How does a small helical protein hold on to a surface where oily side chains lie beside charged ones? Covering nonpolar groups releases water and generally helps, but a charge that loses its water needs a new partner. The target here, a bacterial plasmid stabilization protein, poses this problem across a site built from helices and strands. All structures and binding effects described here are computed, and none has been measured.

The target sequence is: MKNYTVFFTPRAERQLIELYTYIASDSGEARADNFIGGIVASCMSFSTFPELGTKRDDVRLNLRIKGYDRRVTIAFSVNSTTNIVAIHGVFYGGQDFEQLLRETDDDN

The starting design, a 67-residue minibinder, is: MTELQKRFLIGFYSVLIASMAKAINMTPEEAAEEEREMRAAILASKPPDDHFDIHMRYFLKYKDRAN

Folding the sequences together gives this model.
């Protein structure tokens, strides 16, 4: 079985930290642990199942998106040459992820 | 880094290391050492503001072992 290595960009990590902090202050650390843990587990599943989600090449070449818990959009790309799945962003609620991802070199 | 951010990062990278260990047959000793090093760096606030450097070091060290 071919396994991809899942890589989180700086934007994706920053977004996870921000979302964790928001949920922890709003609903408690246990709730934040469970919610963010689910997002990370969903991302890690792409190591085995990189073809999940919906292709959005119209936004960025080789981009895929997958929802989590109706409130989160996970944006990722699959490189079958390097066997890397890159998590480009974790967008909560109504964030305009399409505009953010069209602006190249902003994965920082 | 705030204490809440440190708590999150320790948990986050623990999950990443555990996933890598399963994927590339890390020994328990290798996985434990990576987790100790990562935890120590986070607790000491020694990573740069960009947590990417920690993740990239881990990824590059083991990326070619998976099959």
């Amino acid at each position: 079985m071919k396994n991809y290595t899942v890589f989180f960009t700086p934007r994706a990590e920053r977004q996870l930290i921000e979302l964790y902090t928001y949920i922890a202050s709003d609903s408690g650390e246990a709730r934040a642990d469970n919610f963010i843990g689910g997002i990370v587990a969903s991302c890690m599943s792409f190591s085995t199942f990189p073809e999940l989600g919906t292709k959005r090449d119209d936004v960025r070449l080789n981009l895929r998106i997958k929802g989590y818990d109706r409130r989160v959009t996970i944006a990722f790309s699959v490189n079958s040459t390097t066997n890397i799945v890159a998590i480009h962003g974790v967008f909560y609620g109504g964030q305009d992820f399409e505009q953010l991802l069209r602006e190249t070199d902003d994965d920082n | 880094m705030t204490e809440l951010q440190k708590r999150f990062l320790i948990g986050f990278y623990s999950v990443l290391i555990a996933s890598m260990a399963k994927a590339i047959n890390m020994t328990p000793e290798e996985a434990a050492e990576e987790e100790r090093e990562m935890r120590a760096a986070i607790l000491a606030s020694k990573p740069p503001d960009d947590h990417f450097d920690i993740h990239m070091r881990y990824f590059l060290k083991y990326k070619d072992r998976a099959n």

Each step alters the parent sequence, meaning the best design so far, and is judged against it.

What happens with R7L, when R7 in the binder's first helix forms salt bridges with target E29 and D33 and a hydrogen bond with target Y20? Predicted binding is reduced, and the parent sequence stays. The variant cannot be placed reliably on the target, so its contacts are unknown. Leucine can neither pair with a carboxylate nor offer a side-chain hydrogen bond, which probably accounts for the loss.

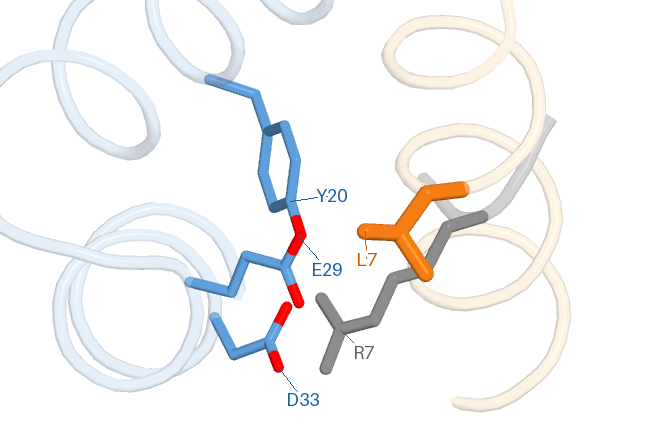
R7L is shown near target Y20, E29 and D33, with the old side chain in gray, the new one in orange and target residues in blue. In every panel, a dashed line is a polar contact in that particular model; the discussion ignores those that don't recur across predictions.

Further along that helix, binder F12 rests against target F8, E13, L16 and V40, so what does F12P do? It is computed to be strongly unfavorable and is dropped. No dependable bound arrangement emerges. Proline removes the ring from a largely hydrophobic patch and also lacks the backbone NH that a helix uses for hydrogen bonding, so both packing and fold may suffer.

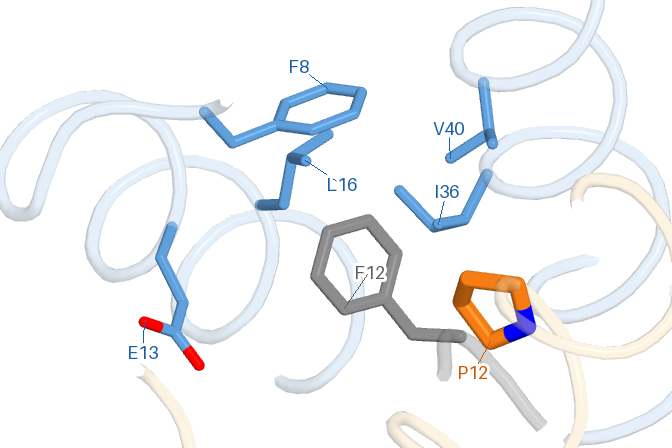
F12P is shown among target F8, E13, L16, I36 and V40.

What if F8Y and F12L come together, with binder F8 lying against target L16, I17, Y20 and I36, and F12 covering the patch just described? The pair is predicted to impair binding and is not kept. The model cannot settle on a complex. A hydroxyl in oily surroundings could be costly, as could a smaller side chain at position 12, but this step cannot separate the two.

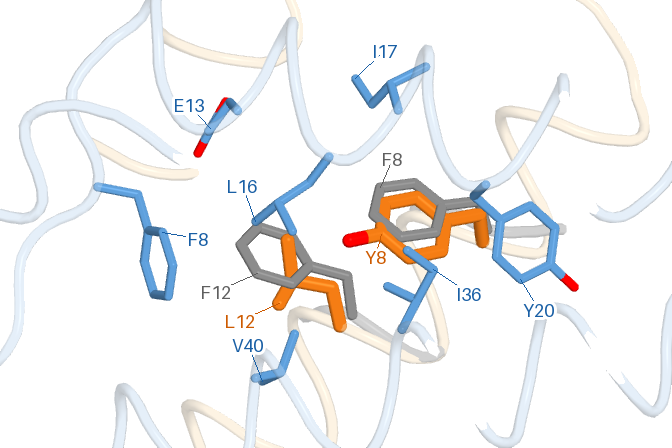
F8Y and F12L appear with target F8, E13, L16, I17, Y20, I36 and V40.

In the binder's third helix, H55 touches target F7 and F8 and hydrogen bonds to target E13, so how does H55Q fare? Predicted binding is essentially unchanged, and the parent sequence keeps histidine. Glutamine preserves those contacts and adds a hydrogen bond to the backbone of target F8. Elsewhere, binder S19 reaches target M44, while binder L9 and H51 lose target I17. The amide seems a fair stand-in for the polar ring, with gains and losses roughly cancelling.

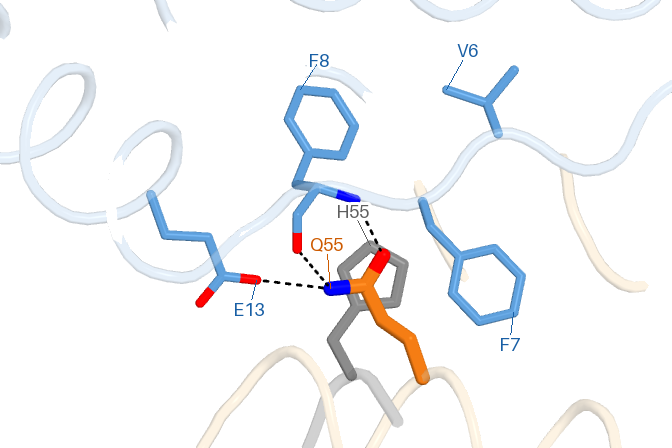
H55Q is shown beside target V6, F7, F8 and E13.

Binder Y13, in the first helix, also leans on target E13 and hydrogen bonds to it, so what follows from Y13V? The variant is inferior by the score and is set aside. Its position on the target is uncertain. Valine is short, has no hydroxyl to offer the glutamate and is a mediocre helix former, any of which could contribute.

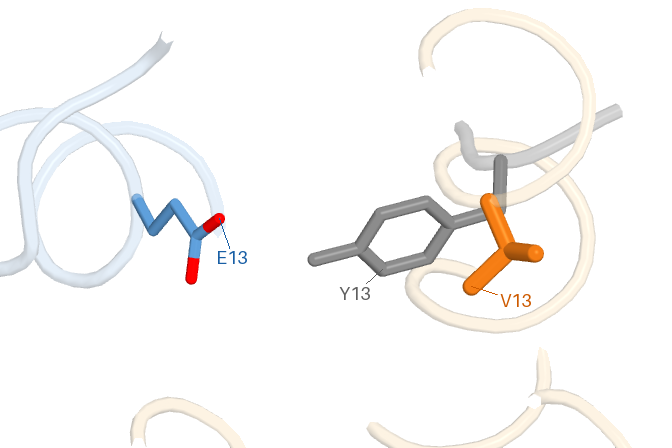
Y13V is shown next to target E13.

What comes of combining F12V, at the patch around target F8, L16 and V40, with H55F, where histidine meets target F7, F8 and E13? Predicted binding is greatly reduced, and neither substitution is carried forward. There is no trustworthy complex to inspect. Valine probably underfills the patch, and phenylalanine cannot replace the hydrogen bond to target E13, though the share of each is unknown.

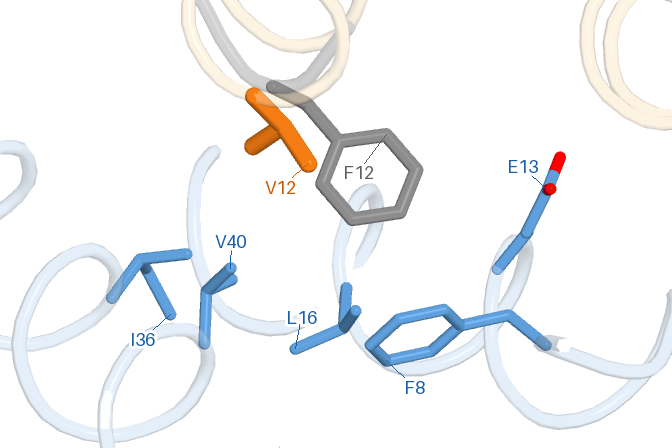
F12V is shown with the variant laid onto the earlier design's pose, near target F8, E13, L16, I36 and V40.

Binder F52, in the third helix, sits against target F7, T9 and P10, so what does adding a hydroxyl through F52Y do? It is predicted to improve binding, and Y52 enters the parent sequence. The ring keeps its neighbors and also touches target E13, and the residue now hydrogen bonds to the backbone of target F8. The likely benefit is that tyrosine satisfies a polar group on the target's strand without giving up aromatic packing.

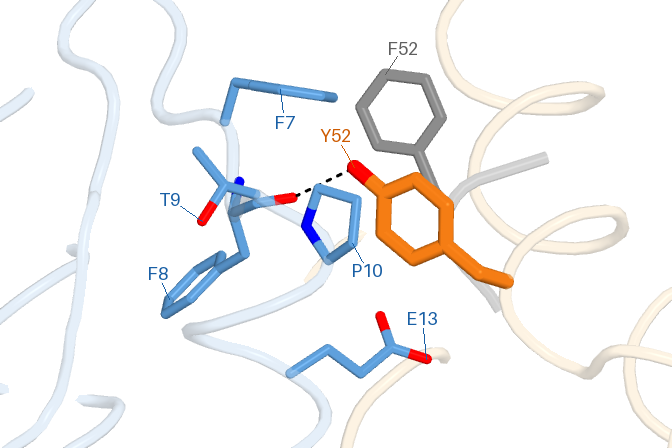
F52Y is shown with target F7, F8, T9, P10 and E13.

How does the patch formed by target F8, E13, L16 and V40 respond when F12W enlarges the binder ring that covers it? The substitution is predicted to diminish binding sharply, so F12 stays. Tryptophan reaches the same target residues, but binder R7 loses its packing against target E29, and binder Y13 its packing against target E13. The extra bulk may disturb its neighbors. Together with the earlier variants at this position, this suggests a space suited to phenylalanine's size and shape.

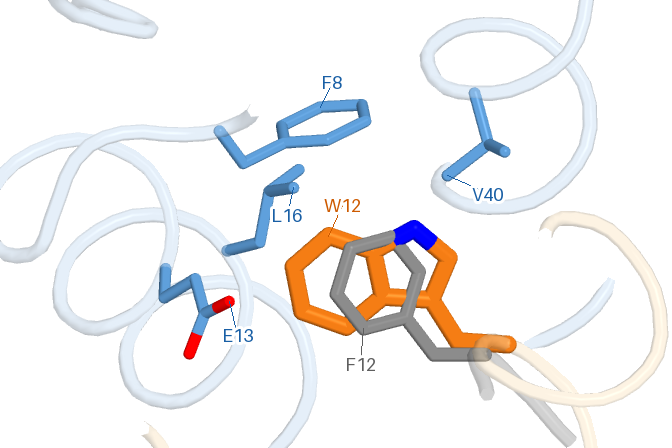
F12W is shown against target F8, E13, L16 and V40.

In the current parent sequence, F59 of the third helix contacts target F7, so what is the effect of F59Y? Predicted binding is greatly improved, and Y59 is carried forward alongside Y52. The tyrosine keeps target F7 and adds target N108, the last residue of that chain. Binder M20 gains target F7 and binder H55 gains target T9 and P10, although some contacts go, including the hydrogen bond from binder H51 to target E13. A ring with a polar tip may suit this edge of the interface, but the contacts only partly explain so large a gain.

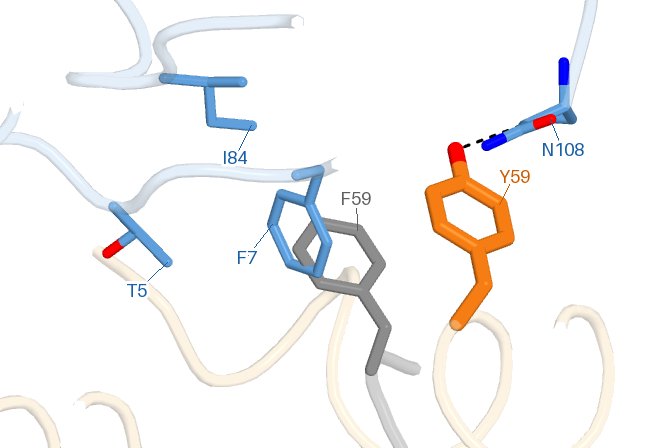
F59Y is shown near target T5, F7, I84 and N108.

What about M1L, at the binder's N terminus, where methionine has no lasting contact with the target? It is computed to be strongly unfavorable, and M1 remains. Leucine makes no lasting contact either. Binder L4 loses target Y20 and T21 and binder H51 loses target I17, while binder V15 gains target M44 and binder H55 gains target F7. An indirect effect on the start of the helix is possible, but the contacts offer no clear cause.

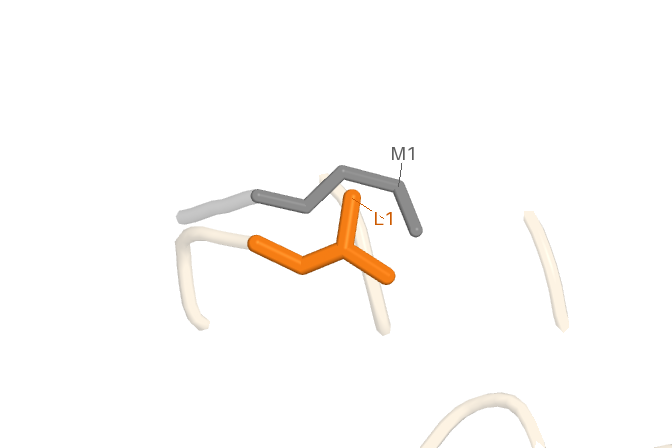
M1L is shown with no target residue close enough to be drawn.

Binder D49, in the third helix, likewise has no steady partner on the target, so what does lengthening it through D49E do? The variant is far inferior by the score and is not adopted. E49 finds no partner, and the binder shifts on the target. Binder H51 moves from target I17 to target F7 and the backbone of F8, binder Y52 loses target P10, and binder M20 loses target F7. The cost may lie in this altered seating, since the charge is the same.

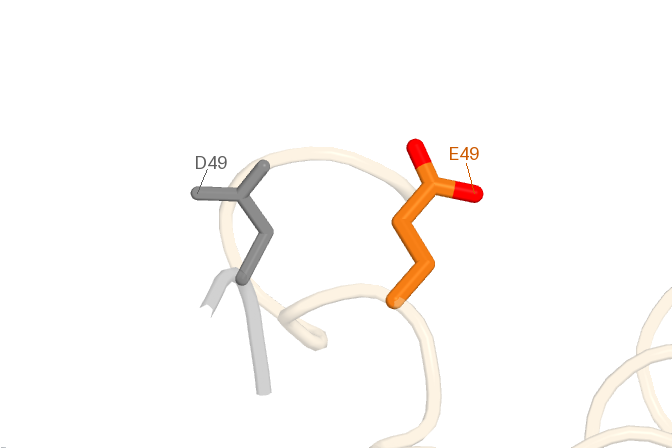
D49E is shown with the old binder laid onto the new pose and no target residue near enough to draw.

How do M1L and D49E behave together, given that neither original residue holds on to the target? The combination is predicted to impair binding severely, leaving the parent sequence as it is. Neither new side chain engages the target, and the binder shifts again, with binder Q5 and H51 both losing target I17. Each substitution is unfavorable alone, and neither appears to compensate for the other.

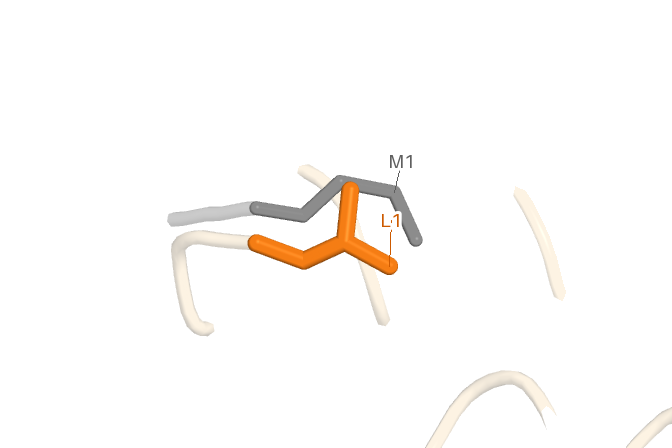
M1L is shown in the double variant, with no target residue within drawing range.

Binder F8 nestles among target L16, I17, Y20 and I36, so what happens when F8L trades its ring for a branched chain? Predicted binding is reduced by a wide margin, and F8 is retained. The variant has no reliable placement. Leucine is still hydrophobic, so the likely shortfall is shape: it has less reach and no flat face to lay across these helical residues.

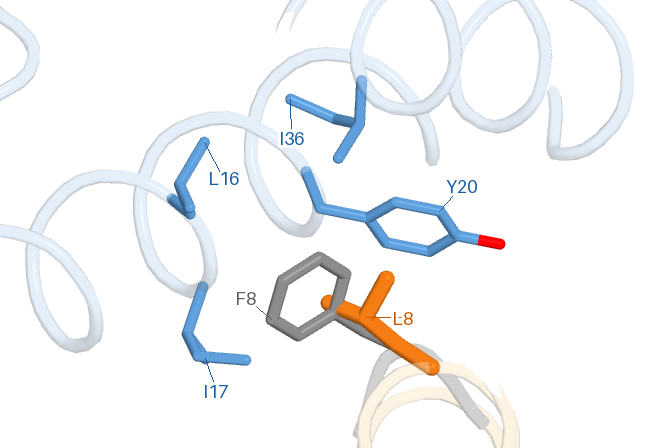
F8L is shown among target L16, I17, Y20 and I36.

In the binder's C-terminal loop, A66 touches target T5 and F7 and makes a backbone hydrogen bond to T5, so how does A66L turn out? It is computed to be highly unfavorable and is discarded. L66 has no persistent target contact, the binder shifts, and binder L4, M20 and H51 lose target Y20, F7 and I17 respectively. Alanine's small size probably lets the tail approach the strand more closely than leucine allows.

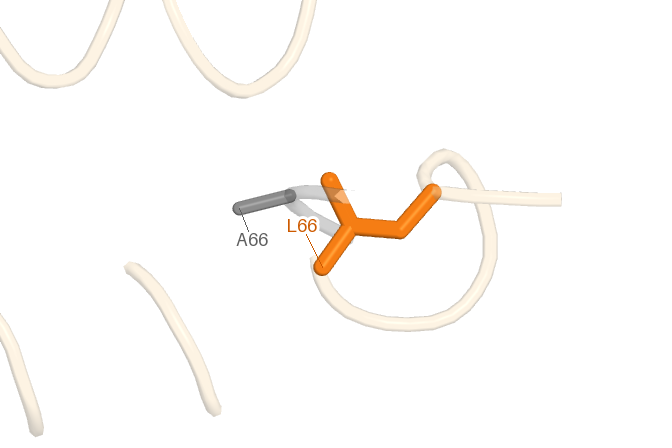
A66L is shown with the old binder laid onto the new pose, and no target residue lies close enough to be drawn.

Binder L9, in the first helix, meets target I17, so what does an aromatic ring do there in L9F? The substitution is predicted to diminish binding greatly, and leucine stays. F9 still touches target I17, and no other contact changes, so the contacts do not explain the result. Crowding by the rigid ring is one possibility.

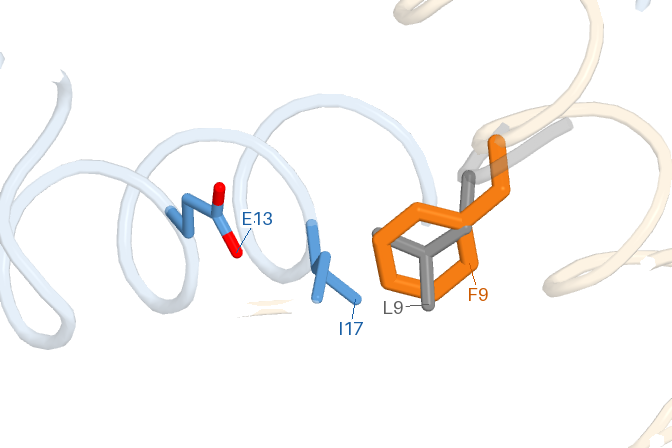
L9F is shown beside target E13 and I17.

What does the more flexible side chain of L16M do, where binder L16 in the first helix lies against target F8? Predicted binding is about the same, so the parent sequence keeps L16. Methionine holds on to target F8 and also reaches target M44. The added contact may be offset by the cost of ordering a flexible chain.

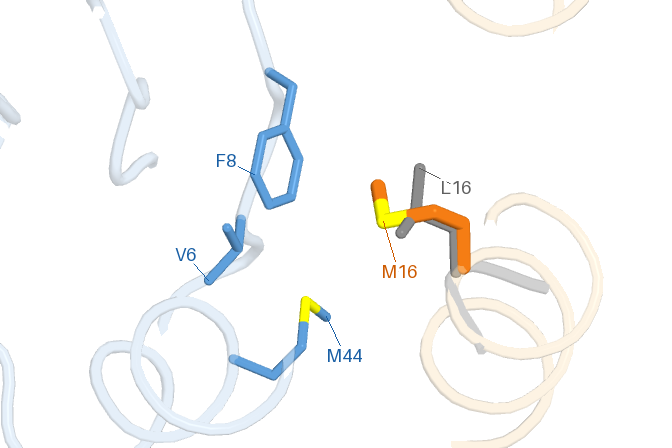
L16M is shown with target V6, F8 and M44.

Binder H55 now touches target T9, P10, E13 and N108 and hydrogen bonds to E13 and N108, so what does H55Y bring? The variant is far inferior by the score, and histidine stays. Tyrosine lies instead against target F7 and F8 and hydrogen bonds to the backbone of F8. The binder shifts, with its V15 gaining target V40 and A41, its L9 losing target I17, and its F12 losing target E13 and L16. Since glutamine keeps the bond to E13 and is tolerated in an earlier parent sequence, this position seems to suit a moderately sized polar group.

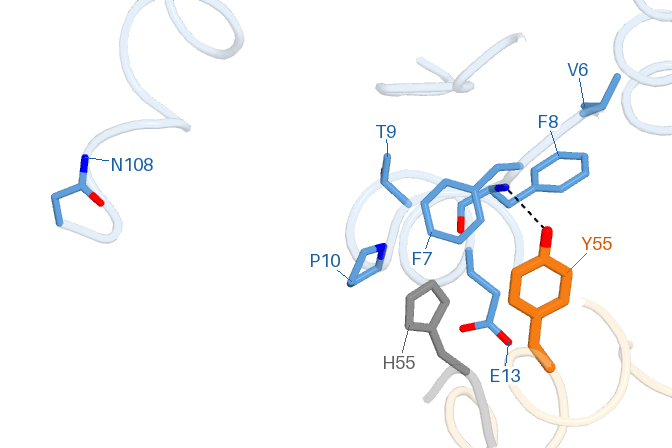
H55Y is shown near target V6, F7, F8, T9, P10, E13 and N108.

What results from pairing S45G, in the loop before the binder's third helix, with D49E, when neither S45 nor D49 has a steady target contact? The pair is predicted to boost binding, and both substitutions are kept. G45 stays free of the target, but the binder shifts, and E49 now rests against target P10 and forms a salt bridge with target R14. Binder Q5 gains a hydrogen bond to target T21, and binder L9 and Y13 gain packing against target E13. In exchange, binder L4 loses target T21 and A24, and binder R7 loses its hydrogen bond to target Y20.

Because D49E alone is strongly unfavorable in the same parent sequence, its effect evidently depends on position 45. Glycine may give the loop the freedom to bring glutamate within reach of the arginine. S45G is not tested alone, so how much it would achieve without E49 is unknown.

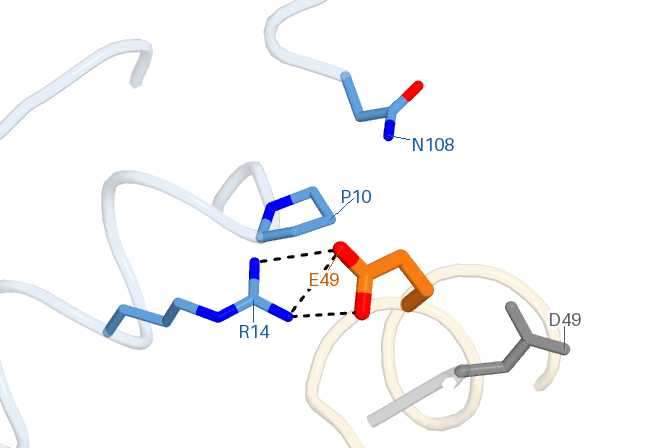
D49E is shown with the old binder laid onto the new pose, near target P10, R14 and N108.

The best design overall carries S45G, D49E, F52Y and F59Y. It is far superior to the start by the score, and its interface is modelled with confidence.

Its sequence is: MTELQKRFLIGFYSVLIASMAKAINMTPEEAAEEEREMRAAILAGKPPEDHYDIHMRYYLKYKDRAN

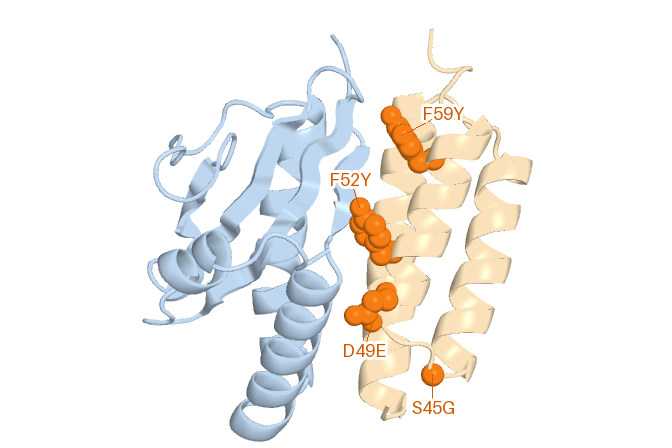
The whole final complex is shown with the target in pale blue, the binder in pale orange and the side chains that differ from the start as orange spheres.

What, then, does this target want from a binder? The predictions favor a closely fitted hydrophobic center on the first helix, with phenylalanine at binder position 8 against target L16, I17, Y20 and I36, and another at position 12 against target F8, L16 and V40. Beside them, leucine suits position 9, and either leucine or methionine serves at 16. The target's charges are best met by polar partners: binder R7 for target E29, binder Y13 and H51 for target E13, and binder E49, when accompanied by G45, for target R14.

Along the target's strands, the predictions favor tyrosine at binder positions 52 and 59. In the final model, Y52 covers target F7, T9 and P10, though its earlier backbone hydrogen bond is absent, and Y59 lies against target T5, F7 and I84 while hydrogen bonding to the backbone of target T82. Histidine or glutamine fits binder position 55, and alanine is preferred to leucine at 66.

The predictions argue against resizing the central phenylalanines, putting proline in the first helix, stripping the polar groups from binder positions 7 and 13, and placing bulky rings at 9 or 55. They also caution against treating residues away from the interface as free to change, since substitutions at binder positions 1 and 49 can greatly reduce predicted binding without steadily touching the target.